# Editing a nanobody against RNA polymerase sigma factor SigI

Target, RNA polymerase sigma factor SigI: MSANQMTLGGAFNIPLENNISQVQQGNEILRNSIIESYKPFIKKVVSKVCNRFIDQTMDEFSVGLVAFNEAINQYQNGQGSKFLTFADMVIRRRIIDFIRKESRQVRHIYLDQTKPSDENTMEESFIEQQAAIDHYEEQRRIQERTEQIESYRALLLDYGITFDVLSKHCPKHADARENAKVSAKLLVEHKELVAYLKKKKQLPIKDLLQFVSCSRKTIERNRKYIIALALIYIGGFSALRSYIEPEMETVQ

Starting nanobody, numbered sequentially along the chain: DVQLQESGGGSVQAGGSLTLSCTASGLFLWYSDMGWYRQAPGKERELIATITSDGTTNYKDSVQGRFIITRDNTGDNTKSTVTLQMNRLKPEDTAVYYCNTRNDFTGRQTWGQGTRVTVSS

Structure prediction before any mutation:
Amino acid sequence: MSANQMTLGGAFNIPLENNISQVQQGNEILRNSIIESYKPFIKKVVSKVCNRFIDQTMDEFSVGLVAFNEAINQYQNGQGSKFLTFADMVIRRRIIDFIRKESRQVRHIYLDQTKPSDENTMEESFIEQQAAIDHYEEQRRIQERTEQIESYRALLLDYGITFDVLSKHCPKHADARENAKVSAKLLVEHKELVAYLKKKKQLPIKDLLQFVSCSRKTIERNRKYIIALALIYIGGFSALRSYIEPEMETVQ
Amino acid sequence: DVQLQESGGGSVQAGGSLTLSCTASGLFLWYSDMGWYRQAPGKERELIATITSDGTTNYKDSVQGRFIITRDNTGDNTKSTVTLQMNRLKPEDTAVYYCNTRNDFTGRQTWGQGTRVTVSS
């Protein structure tokens, strides 16, 4: 358990992602070969999460093996992660889920031993499969949010805006922030204004004033904030939606 | 997190036609291009057709005149449907076809799961 896991993946630098693509295209012989070859990796990840030695006869190893196989099915090359990094995350979340489900199954068996049925067994199997998919989807959302934040940061730089600058120019009052959100929404709904923004890297204040109900002074004061909000829409940054939603609907 | 759903793949005889469909949903699709790529066995994925939100199209030379890409924006900026009508199909058109979006401002791409097209001689 003491070895550097990054050293294992890095030291053996095998172009695994090409093989994953072939497996996804239906090469089941290659799938089985990959799974067999990476059983030591699976054991290491599972043992680390469980904080104890895991051998191939244990339920935890079987859960890790299923999770690894699902990682093969779900991996998309070019999404920013190497396969083994992705597989590590999938295995870790699946093992944590298994521990939680094991607690529920023990409680379920303890409380209602006389209620086994084909429907119950089928429901438990579907619940297990759905929970594994839900955890993978949750990890994808977290990674997607991180990737969107970095893409948004890079886009803002094209307009001379950093997060530090943005924090300093954020309006103090909620009604001013809401007016800026409305102004950004109106801007993005007019293709000629967006074309100006893209070309000049500047807010088209003169033309925007035709659509907004606030003063030129207000638009000029908030121009960087308005640009930043508009770029969330234009860039399609769905994970950053909370910045463009009304504040009174924000829940904590 | 643009979501893409492809349909319409299958098997067809050479000279036949197929229509592929892709529905995209996301936060704001007016500033994203959509298109189709394909990947034949053992080959790299290649771009075959694109269409902008205002309807401007481009085609790879090998499909020009045979494939028609169209886009239906419903006036709802969160959904778009793109159709690829494939005519006079050839065995070399056999591939997995992928729907794609590309944001005009970030260059960020989203891919569908792919739909298989097989053209028999």

All structures and binding effects here are computed, not measured.

## Step 1: L27Q+T106S+R108M

L27Q+T106S+R108M gives a better predicted binder than the start and becomes the running best. The pose shifts, and in CDR1, Gln27 trades leucine's broad packing for a hydrogen bond to the target's Arg241. In CDR3, Ser106 keeps threonine's contact with target Phe237 and adds a hydrogen bond to the Gly235 backbone, while binder Asn103 loses its own bond there. Arg108 only grazes the target, whereas the flexible, nonpolar Met108 settles against its Gln148, Gly236 and Phe237. Any of these edits could contribute.

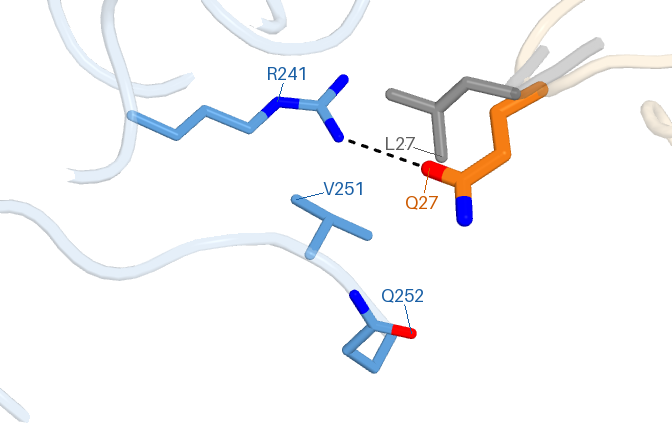
L27Q near target Arg241, with the old binder laid onto the new pose; the old side chain is gray, the new one orange and target residues blue. Only one of the repeated predictions is pictured each time, with dashes for its possible hydrogen bonds; the discussion ignores those that don't recur across predictions.

## Step 2: F28L+W30Y+S106Q

With F28L+W30Y+S106Q, the nanobody is a far poorer predicted binder than the running best. No reliable pose emerges, so only the old contacts offer clues. Binder Phe28 lies against target Val188 and Tyr233, Trp30 against target Lys191, and Ser106 against target Gly235 and Phe237. Smaller CDR1 side chains may cover too little surface, or glutamine may fit less well than serine.

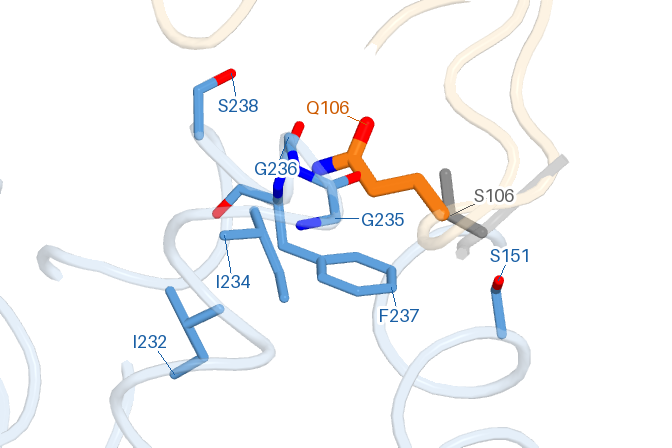
S106Q near target Gly235 and Phe237, with the variant laid onto the earlier design's pose.

## Step 3: F28Y+F105L+M108V

F28Y+F105L+M108V is a poorer predicted binder and is set aside. Binder Tyr28 preserves phenylalanine's contacts. Leu105 stays against target Lys198 and Ile234, exchanging Val194 and Leu231 for Leu155. The short, branched Val108 hardly reaches the surface that methionine covers, which may explain the decline despite a new salt bridge from binder Asp104 to target Lys198.

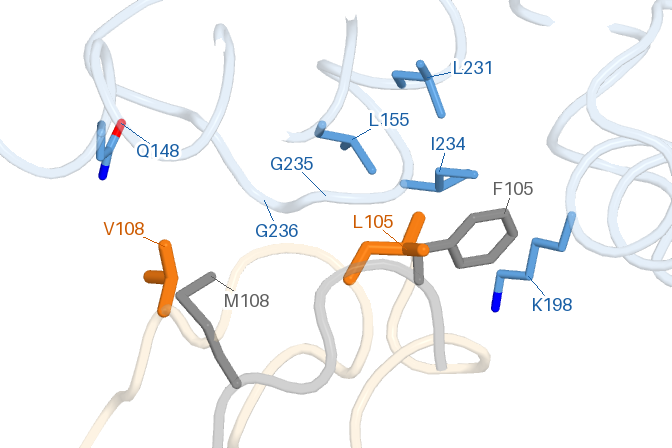
F105L and M108V with target Gln148, Leu155, Lys198 and Ile234.

## Step 4: W30E+N103L+F105V

W30E+N103L+F105V also yields a poorer predicted binder. Binder Glu30 gives up tryptophan's contact with target Lys191 and forms no salt bridge in its place. Leucine's side chain cannot hydrogen-bond, so position 103 loses its link to the target's Ile234 backbone. Binder Val105 reaches target Leu155 but leaves Val194 and Leu231. As the pose moves, binder Gln27 also lets go of target Arg241.

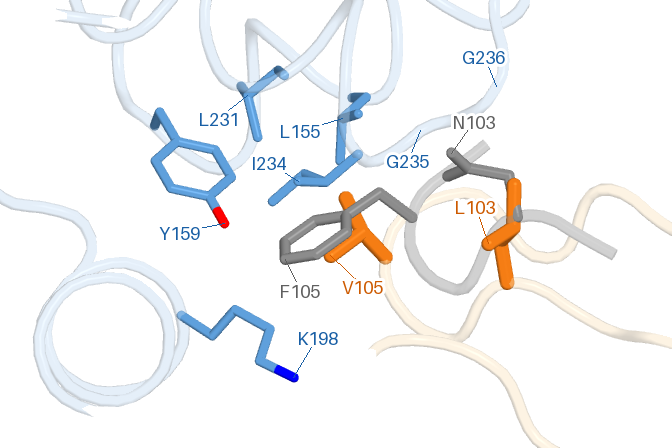
F105V and N103L with target Leu155, Lys198, Ile234 and Gly235.

## Step 5: W30F+Y31F+S106T

The W30F+Y31F+S106T variant is a far poorer predicted binder, and it cannot be placed with confidence. In the running best, binder Tyr31 hydrogen-bonds to the backbone of target Val188 and rests against Val194 and Ile234. Phenylalanine keeps the ring but lacks the hydroxyl, a plausible cost. The smaller ring at binder position 30 and the extra methyl at 106 may also matter.

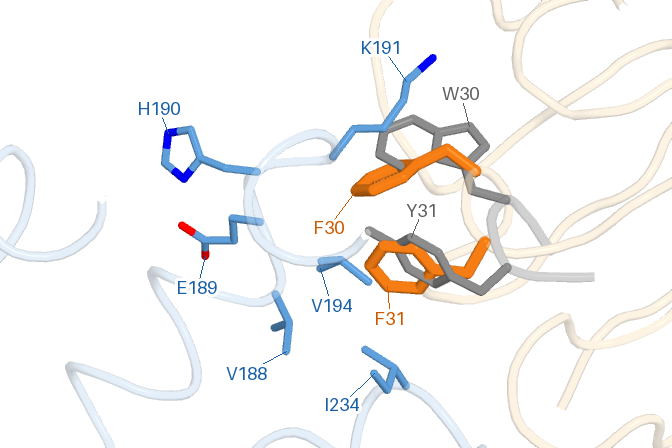
Y31F and W30F with target Val188, Lys191, Val194 and Ile234.

## Step 6: Y31R+S106G

Y31R+S106G makes the nanobody a far poorer predicted binder. Its Arg31 still lies against target Val194 and Ile234, but the bond to the Val188 backbone is gone. Gly106, with no side chain, loses serine's bond to target Gly235 and its packing on Phe237. In the shifted pose, the bond to target Arg241 breaks too, and a new salt bridge to Lys198 apparently cannot compensate.

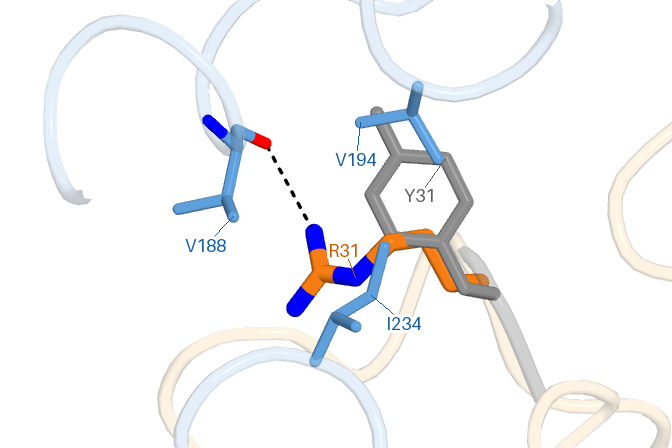
Y31R near target Val188, Val194 and Ile234, with the old binder laid onto the new pose.

## Step 7: D54H+N103L

For D54H+N103L, the result is a far poorer predicted binder. Position 54, in CDR2, has no lasting target contact as either residue. Binder Leu103 again forfeits the bond to the target's Ile234 backbone, and Gln27 again parts from target Arg241. Exposed backbone generally suits a polar partner, which points to N103L, though an indirect effect of D54H remains possible.

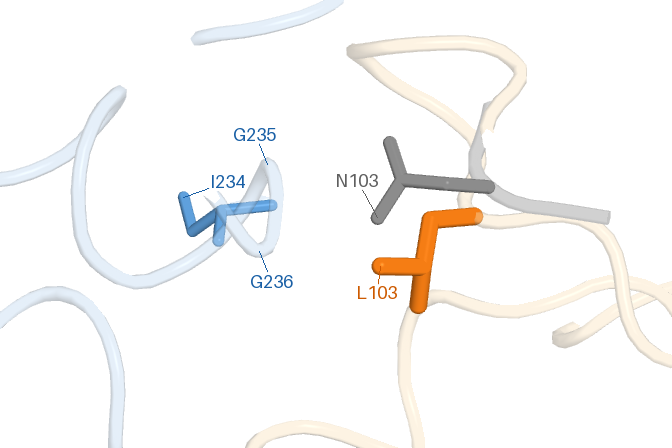
N103L beside target Ile234, Gly235 and Gly236, with the old binder laid onto the new pose.

## Step 8: F28P+S106T

F28P+S106T produces a far poorer predicted binder. Binder Pro28 abandons target Val188 and Tyr233, and proline's rigid backbone may reshape CDR1. Consistent with that, the loop's Gln27 and Tyr31 lose their hydrogen bonds to the target. Binder Thr106 still touches target Phe237 but no longer bonds to Gly235, so both loops give something up.

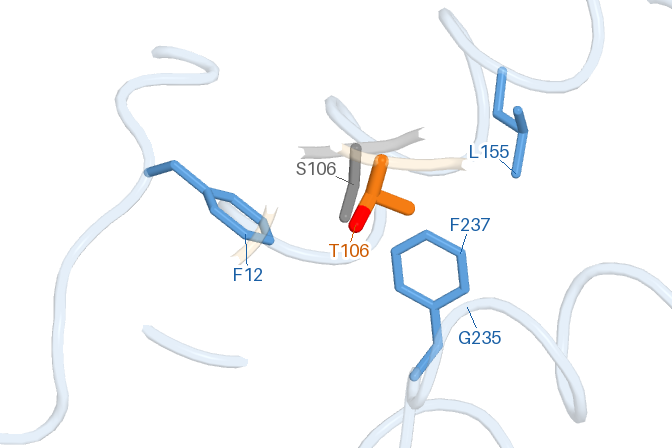
S106T near target Gly235 and Phe237, with the old binder laid onto the new pose.

## Step 9: W30E+N103Y+F105D

With W30E+N103Y+F105D, the design is a far poorer predicted binder and has no dependable pose. Binder Phe105 normally sits among target Val194, Leu231, Ile234 and Lys198. Despite the lysine, this patch is largely nonpolar, so burying aspartate is probably costly. The edits also remove binder Trp30 from beside target Lys191 and replace Asn103's compact amide with a bulky ring.

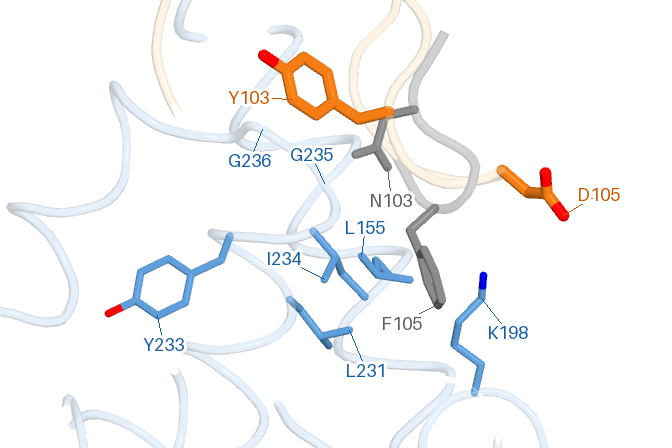
F105D and N103Y with target Lys198, Leu231, Ile234 and Gly235.

## Step 10: F28Y+L29I

F28Y+L29I is a better predicted binder and takes over as the running best. Binder Tyr28 retains target Val188 and Tyr233 and now reaches Ile234, while position 29 has no stable contact before or after. In the adjusted pose, binder Asp1 hydrogen-bonds to target Ser238, Tyr31 meets target Lys191, and Asp104 forms a salt bridge with target Lys198. The gain may come from how the whole binder sits, and neither edit can be credited alone.

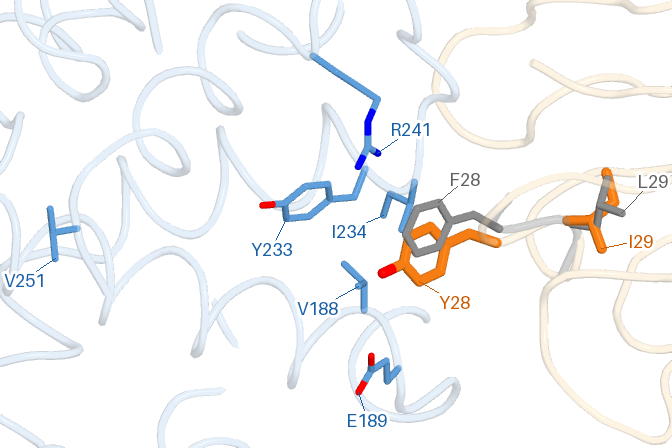
F28Y and L29I with target Val188, Tyr233 and Ile234.

## Step 11: Q27G+Y28R+F105Y

Against the new running best, Q27G+Y28R+F105Y is a far poorer predicted binder. Binder Gly27 loses the bond to target Arg241. Arg28 gains a salt bridge to target Glu189 but surrenders the aromatic packing, and the more polar Tyr105 leaves target Leu155 and Leu231. Binder Asp104 loses its salt bridge as well. An exposed charge pair seems a weak substitute for all this.

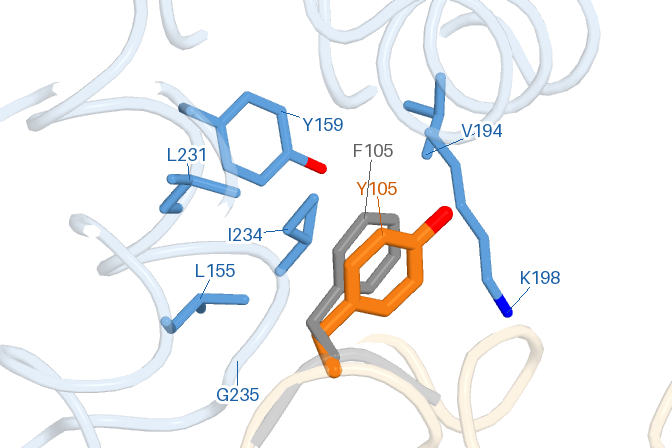
F105Y with target Leu155, Val194, Lys198, Leu231 and Ile234.

## Step 12: Y28F+Y31F+S106G

Y28F+Y31F+S106G results in a far poorer predicted binder. Binder Phe28 keeps tyrosine's contacts, so suspicion falls on the other edits. Phe31 loses the bond to target Val188 and holds on only to Val194, while Gly106 loses the bond to target Gly235. Both remove a hydroxyl that appears to anchor its loop to the target backbone.

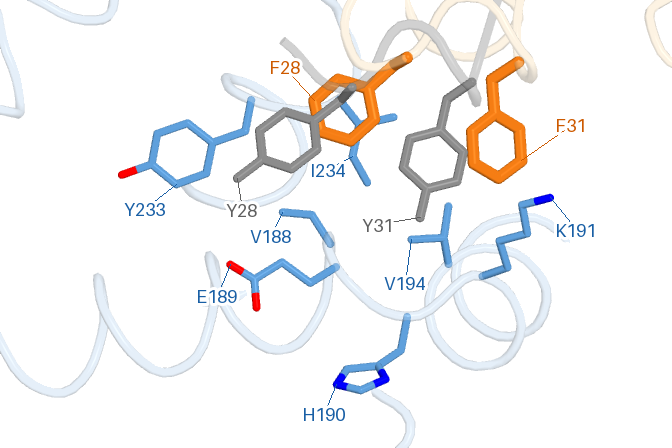
Y28F and Y31F with target Val188, Val194, Tyr233 and Ile234.

## Step 13: F105I+S106Q+M108F

The F105I+S106Q+M108F design is a far poorer predicted binder. Binder Ile105 leaves target Val194 and Leu231 and picks up Gly235. Gln106 retains the bond to target Gly235, so that bond alone is evidently not enough. Phe108 only skims the area that methionine packs against, suggesting that a rigid ring fits poorly here.

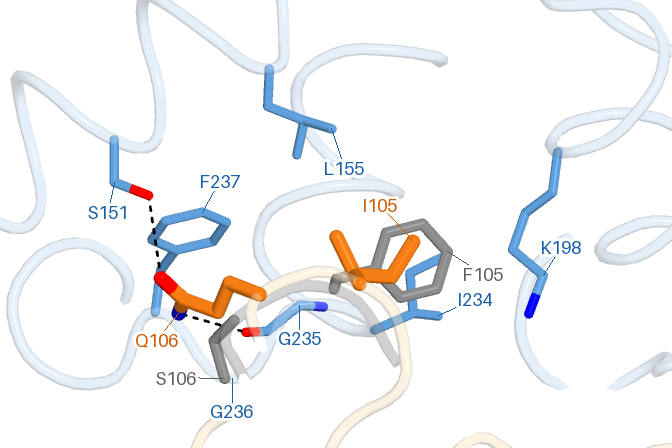
F105I and S106Q near target Ile234, Gly235 and Phe237, with the old binder laid onto the new pose.

## Step 14: Q27Y+Y28E+F105H

Q27Y+Y28E+F105H leaves the nanobody a far poorer predicted binder. Its Tyr27 lies against target Tyr233 and Arg241 without glutamine's hydrogen bond. Glu28 leaves target Val188, Tyr233 and Ile234 for Gly236, and His105 keeps only target Lys198 and Ile234. Polar side chains at 28 and 105 probably suit these greasy surfaces badly.

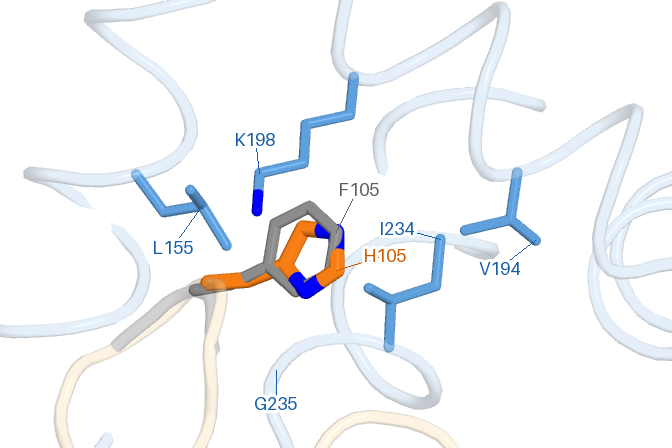
F105H near target Lys198 and Ile234, with the old binder laid onto the new pose.

## Step 15: W30R+S32L+F105L

W30R+S32L+F105L is a better predicted binder and is carried forward. Binder Leu105 keeps target Leu155, Lys198 and Ile234, trading Val194 and Leu231 for Gly235. Binder Asn103 regains its bond to the Gly235 backbone, although Asp1 loses its bond to target Ser238. Trp30 has no lasting contact by this stage, and Arg30 brings a like charge near target Lys191. Position 32 stays out of contact, so the contacts explain the gain only partly. F105L and F28Y have now each appeared in an improved design, making M108V the likeliest liability in step 3.

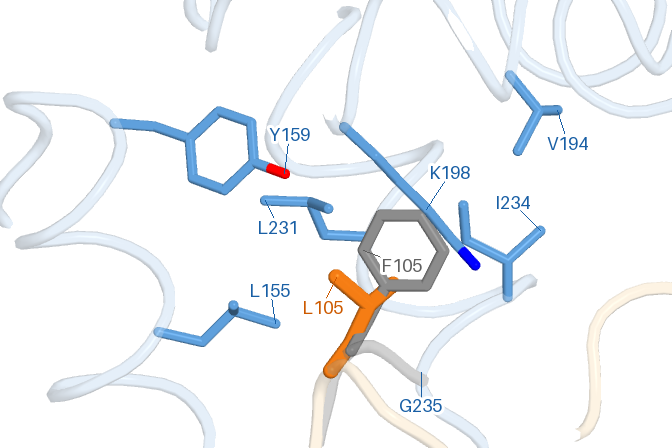
F105L with target Leu155, Lys198, Ile234 and Gly235.

## The final design

The overall best combines steps 1, 10 and 15. It is a far better predicted binder than the start, with a confidently modelled interface.

Final sequence: DVQLQESGGGSVQAGGSLTLSCTASGQYIRYLDMGWYRQAPGKERELIATITSDGTTNYKDSVQGRFIITRDNTGDNTKSTVTLQMNRLKPEDTAVYYCNTRNDLSGMQTWGQGTRVTVSS

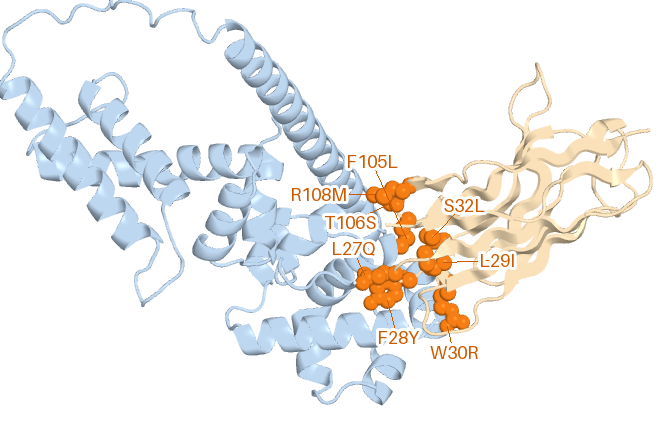
The final complex, with the target pale blue, the binder pale orange and side chains that differ from the start as orange spheres.

## What SigI wants from a binder

The predictions favor nonpolar packing around target Ile234, flanked by hydrogen bonds to the target backbone. Because edits always come in groups, each preference is an inference.

In CDR1, they favor Gln27 for target Arg241, an aromatic ring at 28 over target Val188 and Tyr233, and Tyr31 with its hydroxyl toward the Val188 backbone. In CDR3, they favor Asn103 and Ser106 as small polar partners for the target's Ile234 and Gly235 backbone. Binder Asp104, never edited, pairs with target Lys198. Position 105 suits leucine or phenylalanine, and flexible Met108 suits the surface formed by target Gln148, Gly236 and Phe237.

The predictions argue against charge or proline at binder position 28, polar side chains at 105, and valine or phenylalanine at 108. Above all, they discourage replacing Tyr31, Asn103 or Ser106, since every variant that does so is a poorer predicted binder.